Target: NADH:ubiquinone oxidoreductase 24 kD subunit, from Sedimentisphaera.

Target sequence: MKKILVEICTGTTCHVMGSEAIMEIRDMLASRFKDIVEIKATSCIGLCRERNAEQAPFVKVNGRVVPEANLLRVTQMINEIERGD

Starting design, the binder: SPSPERIASLILYVAMMLADKAKPGVTPEEIAKELVALVNKGMTYKDARKLIDKHAGHGHHHDHKEFTRKVLQLAAEKLPDDIKALLDKAIKML

A model of the two together, with the target as the first chain:
């Protein structure tokens, strides 16, 4: 099975609004999931537009958008993909 | 005050990081007790980092899943139902 692609939005809104949650997510991915995930920083311009700002920070897991991303939600998405859900 | 989901995420963060990094002799019981105390005071990200740093060392924990599960179970026993439900869900994902 190919690694799960986790894209972390580096847009200004996501950086300002969710830096602690993003740091937790990055730490966990590097520690617990390092063998099954690939981490990519990306400019998620479409996700950080004005009408989506209150839903920041954004993370994508295999292209699936996780709004208001936190460790629990990202972990849930990874596990769903691993199980084939 | 932080949401139940934010609190549960911080608890999961501490448990998983210490499963990797805890000094020898650090127990899930000790960590869960400290987590419950922090939640009762209004747990923040900085509180979580301090707890991790306090107990981190040359970790040789080989059963990372079981350490994490036990911390979450013990904390859930002492926390409000909304947080407990989120922790129970996280345990099933381990």
């Amino acid at each position: 099975m190919k690694k799960i692609l986790v894209e972390i939005c580096t847009g200004t809104t996501c950086h300002v609004m969710g830096s602690e949650a993003i740091m937790e997510i990055r730490d966990m991915l590097a520690s617990r999931f390092k063998d099954i995930v690939e981490i990519k920083a990306t400019s998620c311009i479409g996700l950080c537009r004005e009408r989506n700002a209150e839903q920041a920070p954004f993370v994508k897991v295999n292209g699936r958008v996780v709004p208001e991303a936190n460790l629990l939600r990202v972990t849930q998405m990874i596990n769903e993909i691993e199980r084939g859900d | 005050s932080p949401s139940p989901e934010r609190i549960a995420s911080l608890i999961l963060y501490v448990a998983m990081m210490l499963a990797d990094k805890a000094k020898p002799g650090v127990t899930p019981e000790e960590i869960a007790k400290e987590l419950v105390a922090l939640v009762n005071k209004g747990m923040t990200y900085k509180d979580a980092r301090k707890l991790i740093d306090k107990h981190a060392g040359h970790g040789h924990h080989h059963d990372h899943k079981e350490f994490t599960r036990k911390v979450l179970q013990l904390a859930a026993e002492k926390l409000p139902d909304d947080i407990k439900a989120l922790l129970d869900k996280a345990i099933k994902m381990l």

Everything said here about binding, structures and outcomes alike, comes from computed structure predictions and not from measurements.

## Mutant 1: E5W/L10K

Can you tell whether E5W/L10K improves the affinity of this binder for the target?

Result: No, predicted affinity drops. The starting design stays the current lead. Both positions lie on the binder's helix 1. E5 forms a salt bridge with the target's R73, and L10 only grazes the target's E24. The mutant has no reliably predicted pose, so its new contacts can't be read. A likely factor is charge: tryptophan cannot pair with R73 as glutamate does. The share due to L10K is unknown.

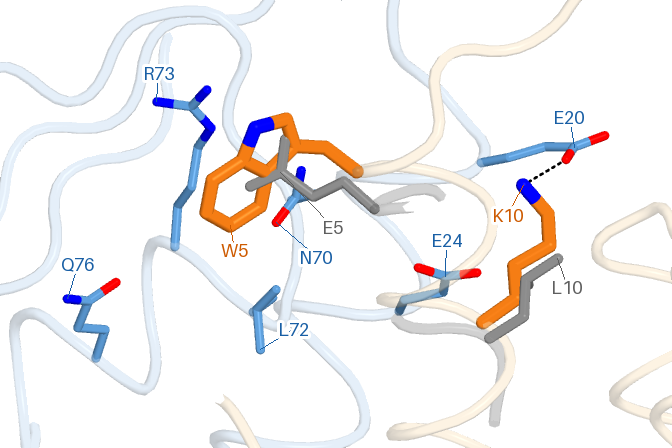
Close-up of E5W/L10K with target residues E20, E24, N70, L72, R73 and Q76; the old side chains are gray, the new ones orange and the target's residues blue. Each close-up shows one of several predicted models, with close polar atoms joined by dashes; the text counts only contacts that most of the models share.

## Mutant 2: R6M/K89R

Predict the outcome of R6M/K89R on complex formation with the target.

Result: Complex formation is predicted to be strongly disfavoured, and the current lead stays. R6, on helix 1, makes salt bridges with the target's E20 and E24. K89, on helix 5, has only slight contact with the target's Q76. Methionine has no charge to offer the two glutamates, which probably matters more than swapping one positive residue for another at position 89. The mutant's own pose is too uncertain to confirm this.

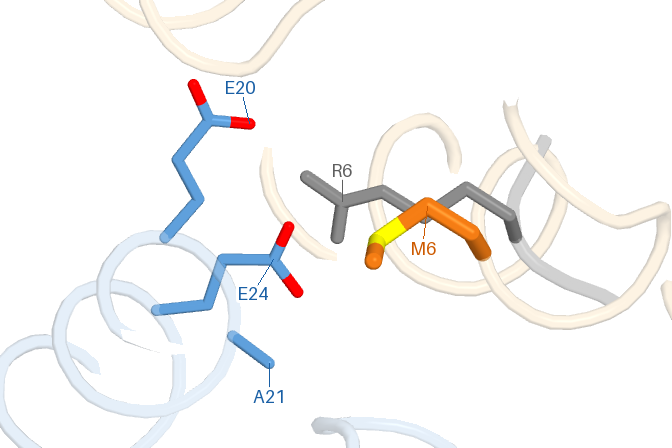
Close-up of R6M beside target residues E20, A21 and E24.

## Mutant 3: D20N/L94Y

Does D20N/L94Y cost us anything in binding to the target?

Result: No real cost; predicted binding holds at about the same level. With no gain, the current lead is kept. D20, on helix 1, hydrogen-bonds to the target's S31; N20 still rests against S31, but without that bond. At the binder's C-terminal end, L94 scarcely meets the target's R32, while Y94 lies against it more fully. Perhaps the larger tyrosine surface offsets the lost hydrogen bond, though the pair was not tested separately.

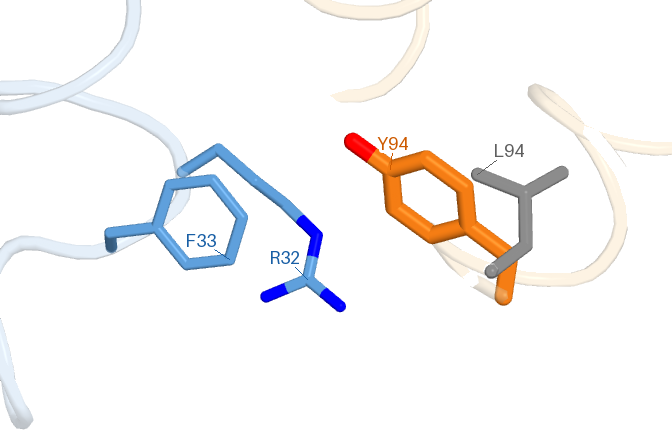
Close-up of L94Y near target residues R32 and F33.

## Mutant 4: R6Q/Y13Q/K89R

Does R6Q/Y13Q/K89R improve the affinity of this binder for the target?

Result: No, predicted affinity drops sharply, and the current lead stays. R6 holds its salt bridges to the target's E20 and E24. Y13, also on helix 1, lies against the target's E24, D27 and L71 and hydrogen-bonds to D27. Glutamine is polar but has neither arginine's charge nor tyrosine's ring, so both sites probably lose something. The predicted pose is unreliable, and the mutations cannot be ranked against one another.

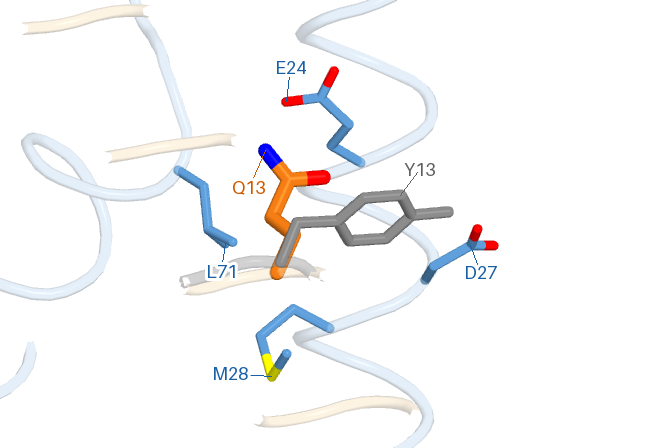
Close-up of Y13Q, laid onto the earlier design's pose, with target residues E24, D27, M28 and L71.

## Mutant 5: S9Y/M93F

Predict the outcome of S9Y/M93F on complex formation with the target.

Result: Complex formation is predicted to be strongly disfavoured; the current lead is unchanged. S9, on helix 1, sits against the target's L72. M93, on helix 5, covers the target's Q76, while its backbone hydrogen-bonds to N79. Both replacements are bulky and aromatic, and a plausible reason is that they need more room than the interface offers. No dependable pose emerges to test that idea, or to say which mutation does the harm.

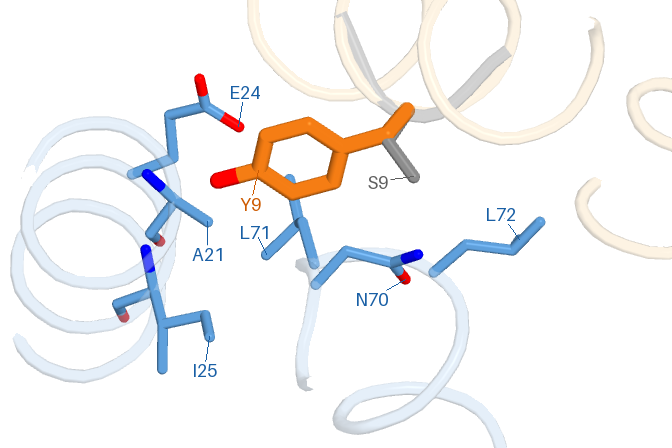
Close-up of S9Y, laid onto the earlier design's pose, with target residues A21, E24, I25, N70, L71 and L72.

## Mutant 6: S9V/M16F

Does S9V/M16F cost us anything in binding to the target?

Result: No, it is predicted to gain binding. This mutant becomes the current lead, so V9 and F16 are carried forward. On helix 1, M16 touches the target's M28 and R32; F16 keeps both and adds L71. V9 now meets the target's N70, where S9 met L72. D20 also comes to rest against S31. The broad, nonpolar ring at position 16 probably suits M28 and L71, but the two mutations came together and share any credit.

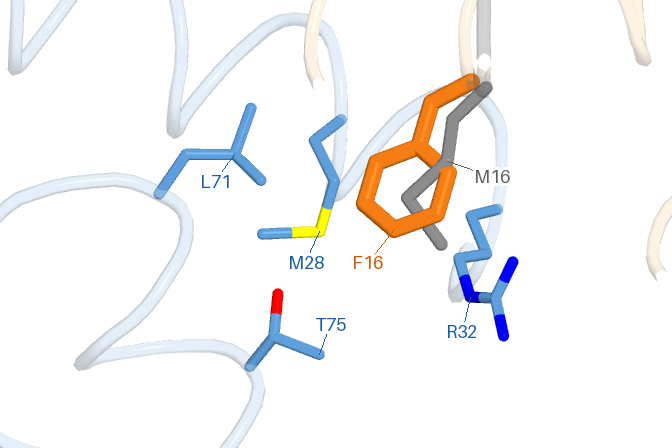
Close-up of M16F with target residues M28, R32, L71 and T75.

## Mutant 7: R6Y/Y45E

Can you say whether R6Y/Y45E improves the affinity of this binder for the target?

Result: No, predicted affinity falls a long way, and the current lead stays. R6 pairs with the target's E20 and E24. Y45, on helix 3, lies over E20, M23 and E24. The mutant removes a positive charge and adds a negative one beside those two glutamates, so repulsion is a reasonable inference. Its contacts can't be checked, since the pose is not predicted with confidence.

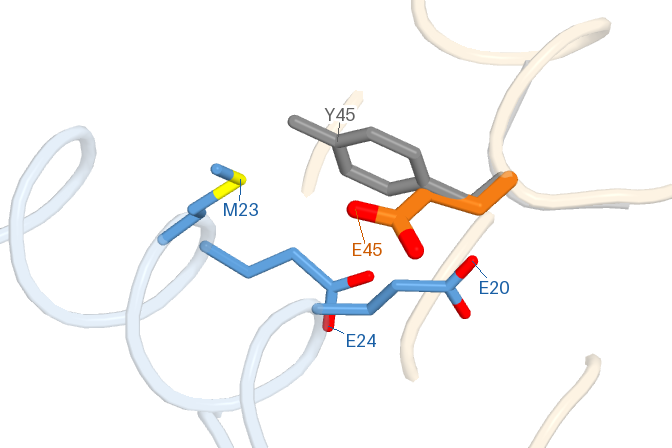
Close-up of Y45E, laid onto the earlier design's pose, with target residues E20, M23 and E24.

## Mutant 8: M17N/R69K/L86E

Predict the outcome of M17N/R69K/L86E on complex formation with the target.

Result: Complex formation is predicted to be favoured. The mutant becomes the current lead, carrying N17, K69 and E86 forward alongside V9 and F16. The mutated residues themselves explain little. On helix 1, M17 rests on the target's D27, whereas N17 only brushes D27 and M28. Residue 69, on helix 4, has no steady target contact before or after; E86, on helix 5, lightly meets L72. The clearer changes are nearby: Y13 reaches M28, F16 reaches T75, and D20 exchanges its contacts with S31 for a salt bridge to R32. That new pairing of opposite charges may help, but no single mutation can be credited.

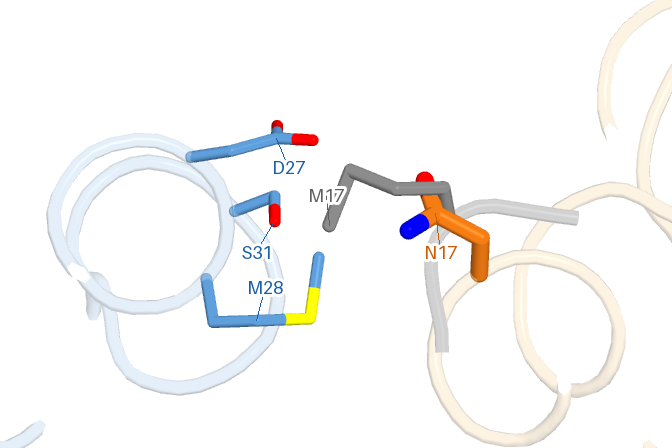
Close-up of M17N with target residues D27, M28 and S31.

## Mutant 9: L12F/Y45W/E86L

Does L12F/Y45W/E86L cost us anything in binding to the target?

Result: Yes, much of the predicted binding is lost, and the current lead stays. L12, on helix 1, covers the target's L71 and L72. Y45 lies on E20, M23 and E24, and E86 has only a light touch on L72. All the replacements are nonpolar or largely so, which means greasiness alone does not rescue the design. The larger rings at 12 and 45 may fit poorly, but with no trustworthy pose that remains a guess.

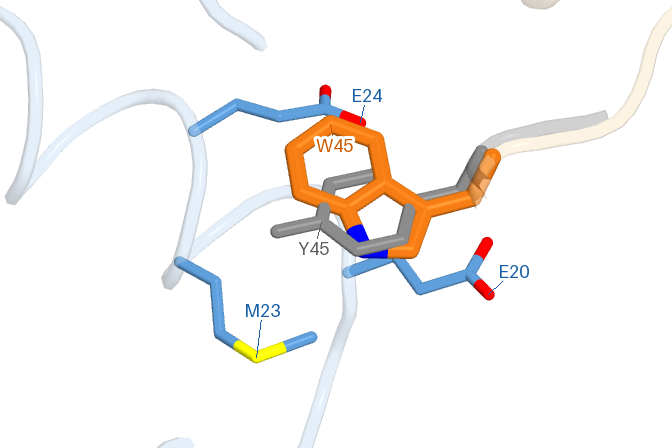
Close-up of Y45W, laid onto the earlier design's pose, with target residues E20, M23 and E24.

## Mutant 10: R6E/D20I/E86V

Does R6E/D20I/E86V improve the affinity of this binder for the target?

Result: No, predicted affinity drops heavily. The current lead is kept. Here R6 makes salt bridges with the target's E20 and E24, and D20 makes one with R32. R6E sets like charges against each other, and D20I removes the partner of R32, so lost charge pairing is the likely reason. E86 barely meets L72, so less seems to be at stake there. The mutant's pose is not reliable enough to show what replaces these contacts.

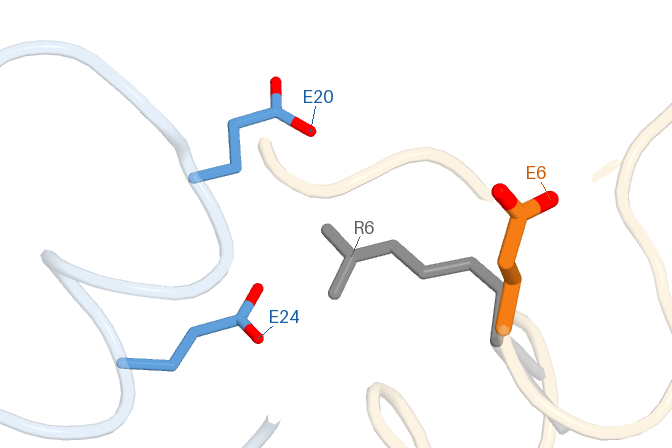
Close-up of R6E, laid onto the earlier design's pose, with target residues E20 and E24.

## Mutant 11: R6H/V9R/L12V

Predict the outcome of R6H/V9R/L12V on complex formation with the target.

Result: Complex formation is predicted to be strongly disfavoured, and the current lead stays. This time the new contacts can be read. H6 keeps only a faint touch on the target's E20, while R9 takes over the salt bridges to E20 and E24. V12 still meets L72 but no longer L71. Elsewhere, E5 loses both N70 and R73, and Y13 loses M28. F16 gains L72 and the binder's K21 pairs with D27. Moving the positive charge from position 6 to 9 apparently doesn't compensate for the losses around it.

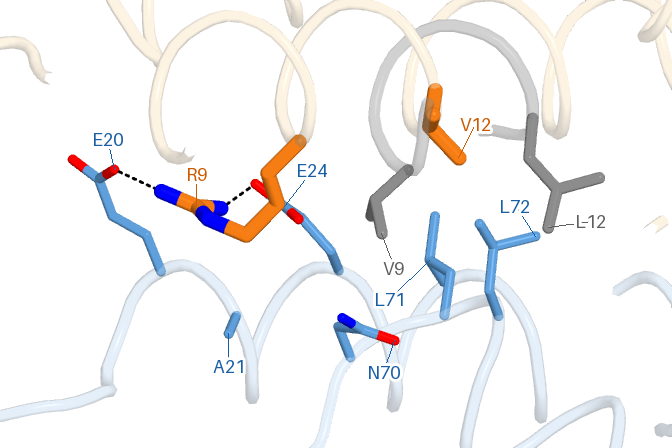
Close-up of V9R/L12V with target residues E20, A21, E24, N70, L71 and L72.

## Mutant 12: L10K/F16D/H64W

Does L10K/F16D/H64W cost us anything in binding to the target?

Result: Yes, a large part of the predicted binding is lost; the current lead stands. F16 sits among the target's M28, R32, F33, L71 and T75. L10 and H64, the latter on helix 4, make only marginal contact, with E24 and R32 respectively. A small, charged aspartate is probably a poor substitute for a ring in largely nonpolar surroundings, even with R32 close by. The pose is uncertain, and the other mutations may contribute.

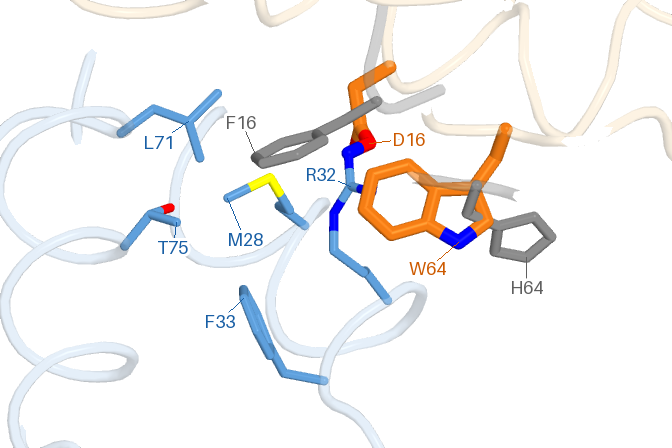
Close-up of F16D/H64W with target residues M28, R32, F33, L71 and T75.

## Mutant 13: N40K/A90I

Can you tell whether N40K/A90I improves the affinity of this binder for the target?

Result: No, predicted affinity drops, and the current lead is retained. Position 40, on helix 2, has no steady target contact with either residue. On helix 5, both A90 and I90 rest against the target's L72. The losses appear on helix 1: E5 gives up its hydrogen bond to N70, V9 leaves N70, and L12 leaves L72. The bulkier isoleucine may crowd L72 and shift helix 1, though the contacts alone don't prove it.

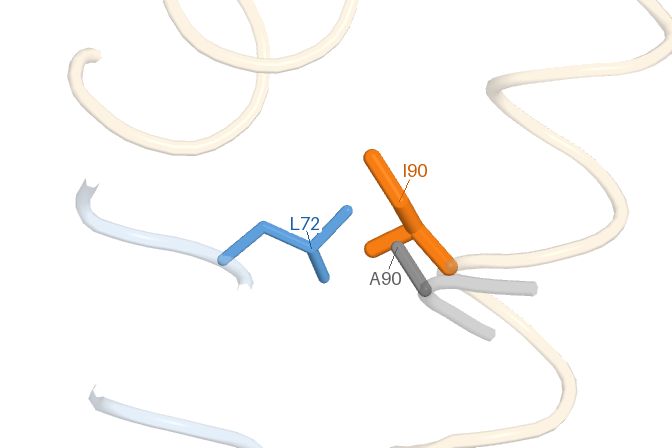
Close-up of A90I beside target residue L72.

## Mutant 14: V9F/L12Q/F16Y

Predict the outcome of V9F/L12Q/F16Y on complex formation with the target.

Result: Complex formation is predicted to be strongly disfavoured, so the current lead stays. All three positions are on helix 1. V9 meets the target's N70, L12 covers L71 and L72, and F16 touches M28, R32, F33, L71 and T75. L12Q and F16Y both bring polar groups towards nonpolar target residues, a likely penalty. V9F adds bulk as well, and without a confident pose the effects can't be separated.

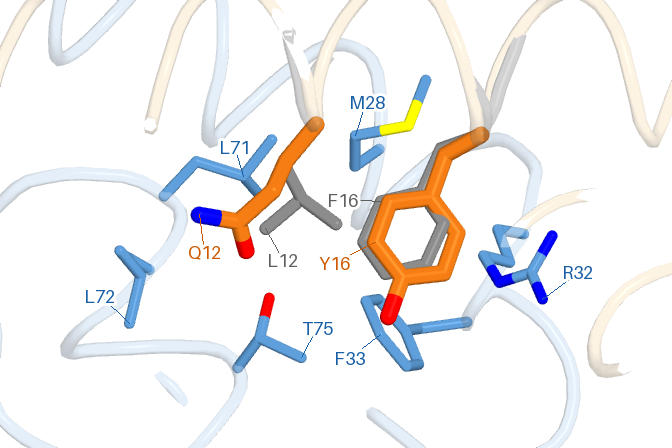
Close-up of L12Q/F16Y, laid onto the earlier design's pose, with target residues M28, R32, F33, L71, L72 and T75.

## Mutant 15: E5Q/Y45H/M93T

Does E5Q/Y45H/M93T cost us anything in binding to the target?

Result: Yes, predicted binding falls far below the current lead, which stays. E5 bonds to the target's N70 and R73; Q5 has no steady contact. H45 keeps E20 and E24, gaining a hydrogen bond to E24, but loses M23. M93 touches L72, T75 and Q76, whereas T93 keeps only Q76; the backbone there still bonds to N79 but not R83. Y13 also loses M28, and D20 loses R32. Lost charge at 5 and lost size at 93 probably both weigh in.

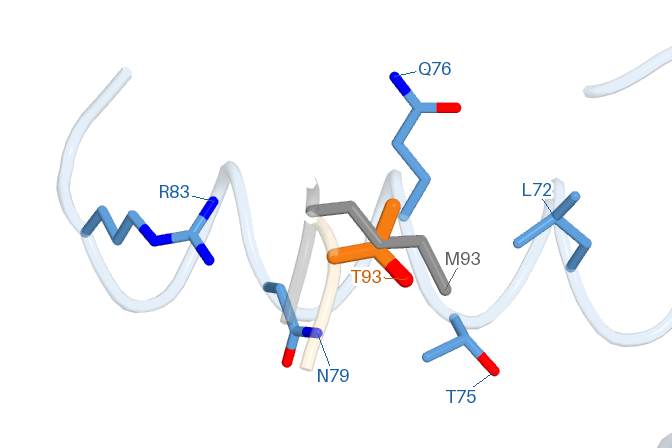
Close-up of M93T with target residues L72, T75, Q76, N79 and R83.

## Mutant 16: A8W/F16L/A90I

Does A8W/F16L/A90I improve the affinity of this binder for the target?

Result: No, predicted affinity drops by a wide margin, and the current lead stays. A8, on helix 1, just reaches the target's L72, and A90 rests on the same residue. F16 spans M28, R32, F33, L71 and T75. Two small residues facing L72 become large ones, so crowding is a fair inference. Leucine also lacks the aromatic ring of F16. The pose is unreliable, so the blame can't be divided.

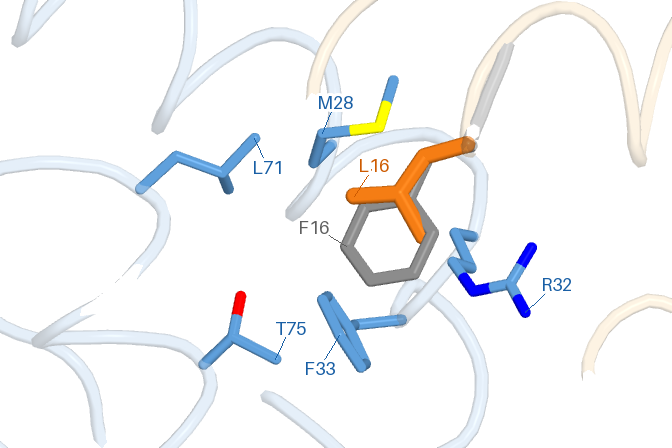
Close-up of F16L, laid onto the earlier design's pose, with target residues M28, R32, F33, L71 and T75.

## What this target wants from a binder

The overall best is the current lead from mutant 8, which carries S9V/M16F/M17N/R69K/L86E and is predicted to bind far better than the starting design.

Final design: SPSPERIAVLILYVAFNLADKAKPGVTPEEIAKELVALVNKGMTYKDARKLIDKHAGHGHHHDHKEFTKKVLQLAAEKLPDDIKAELDKAIKML

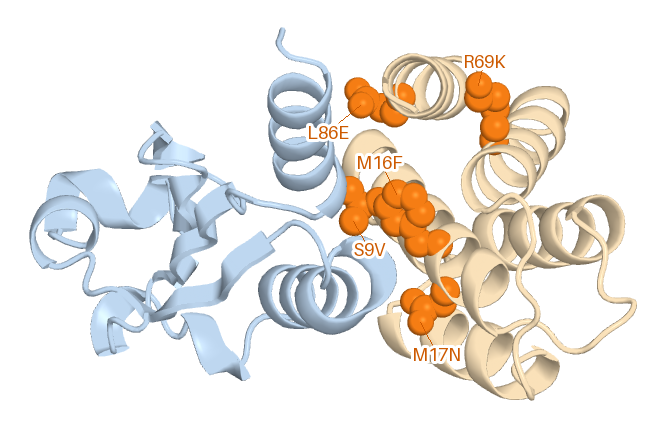
The whole final complex, with the target pale blue, the binder pale orange and the side chains that differ from the start as orange spheres.

The predictions favor a helix 1 that matches charge at its edges and stays nonpolar in between. Keep arginine at 6, facing the target's E20 and E24: every replacement tried there does far worse, though always alongside other mutations. Keep glutamate at 5 for N70 and R73. Aspartate at 20 can pair with R32; asparagine there was tolerated early on, before that salt bridge appeared, and isoleucine came in a mutant that fared badly.

For the nonpolar patch around M28, L71 and L72, the predictions favor leucine at 12 and phenylalanine at 16. At 16, aspartate, tyrosine and leucine all appear in much weaker mutants. Position 9 seems to prefer a small, uncharged residue, with valine in the best design. Tyrosine at 13 and 45 suits the mixed surface of glutamates, D27 and methionines. On helix 5, keep methionine at 93 and a small alanine at 90, against L72.

What to avoid is negative charge facing E20 and E24, polar groups against L71 and L72, and extra bulk near L72. Since most mutations were tested in company, these are leanings, not proofs.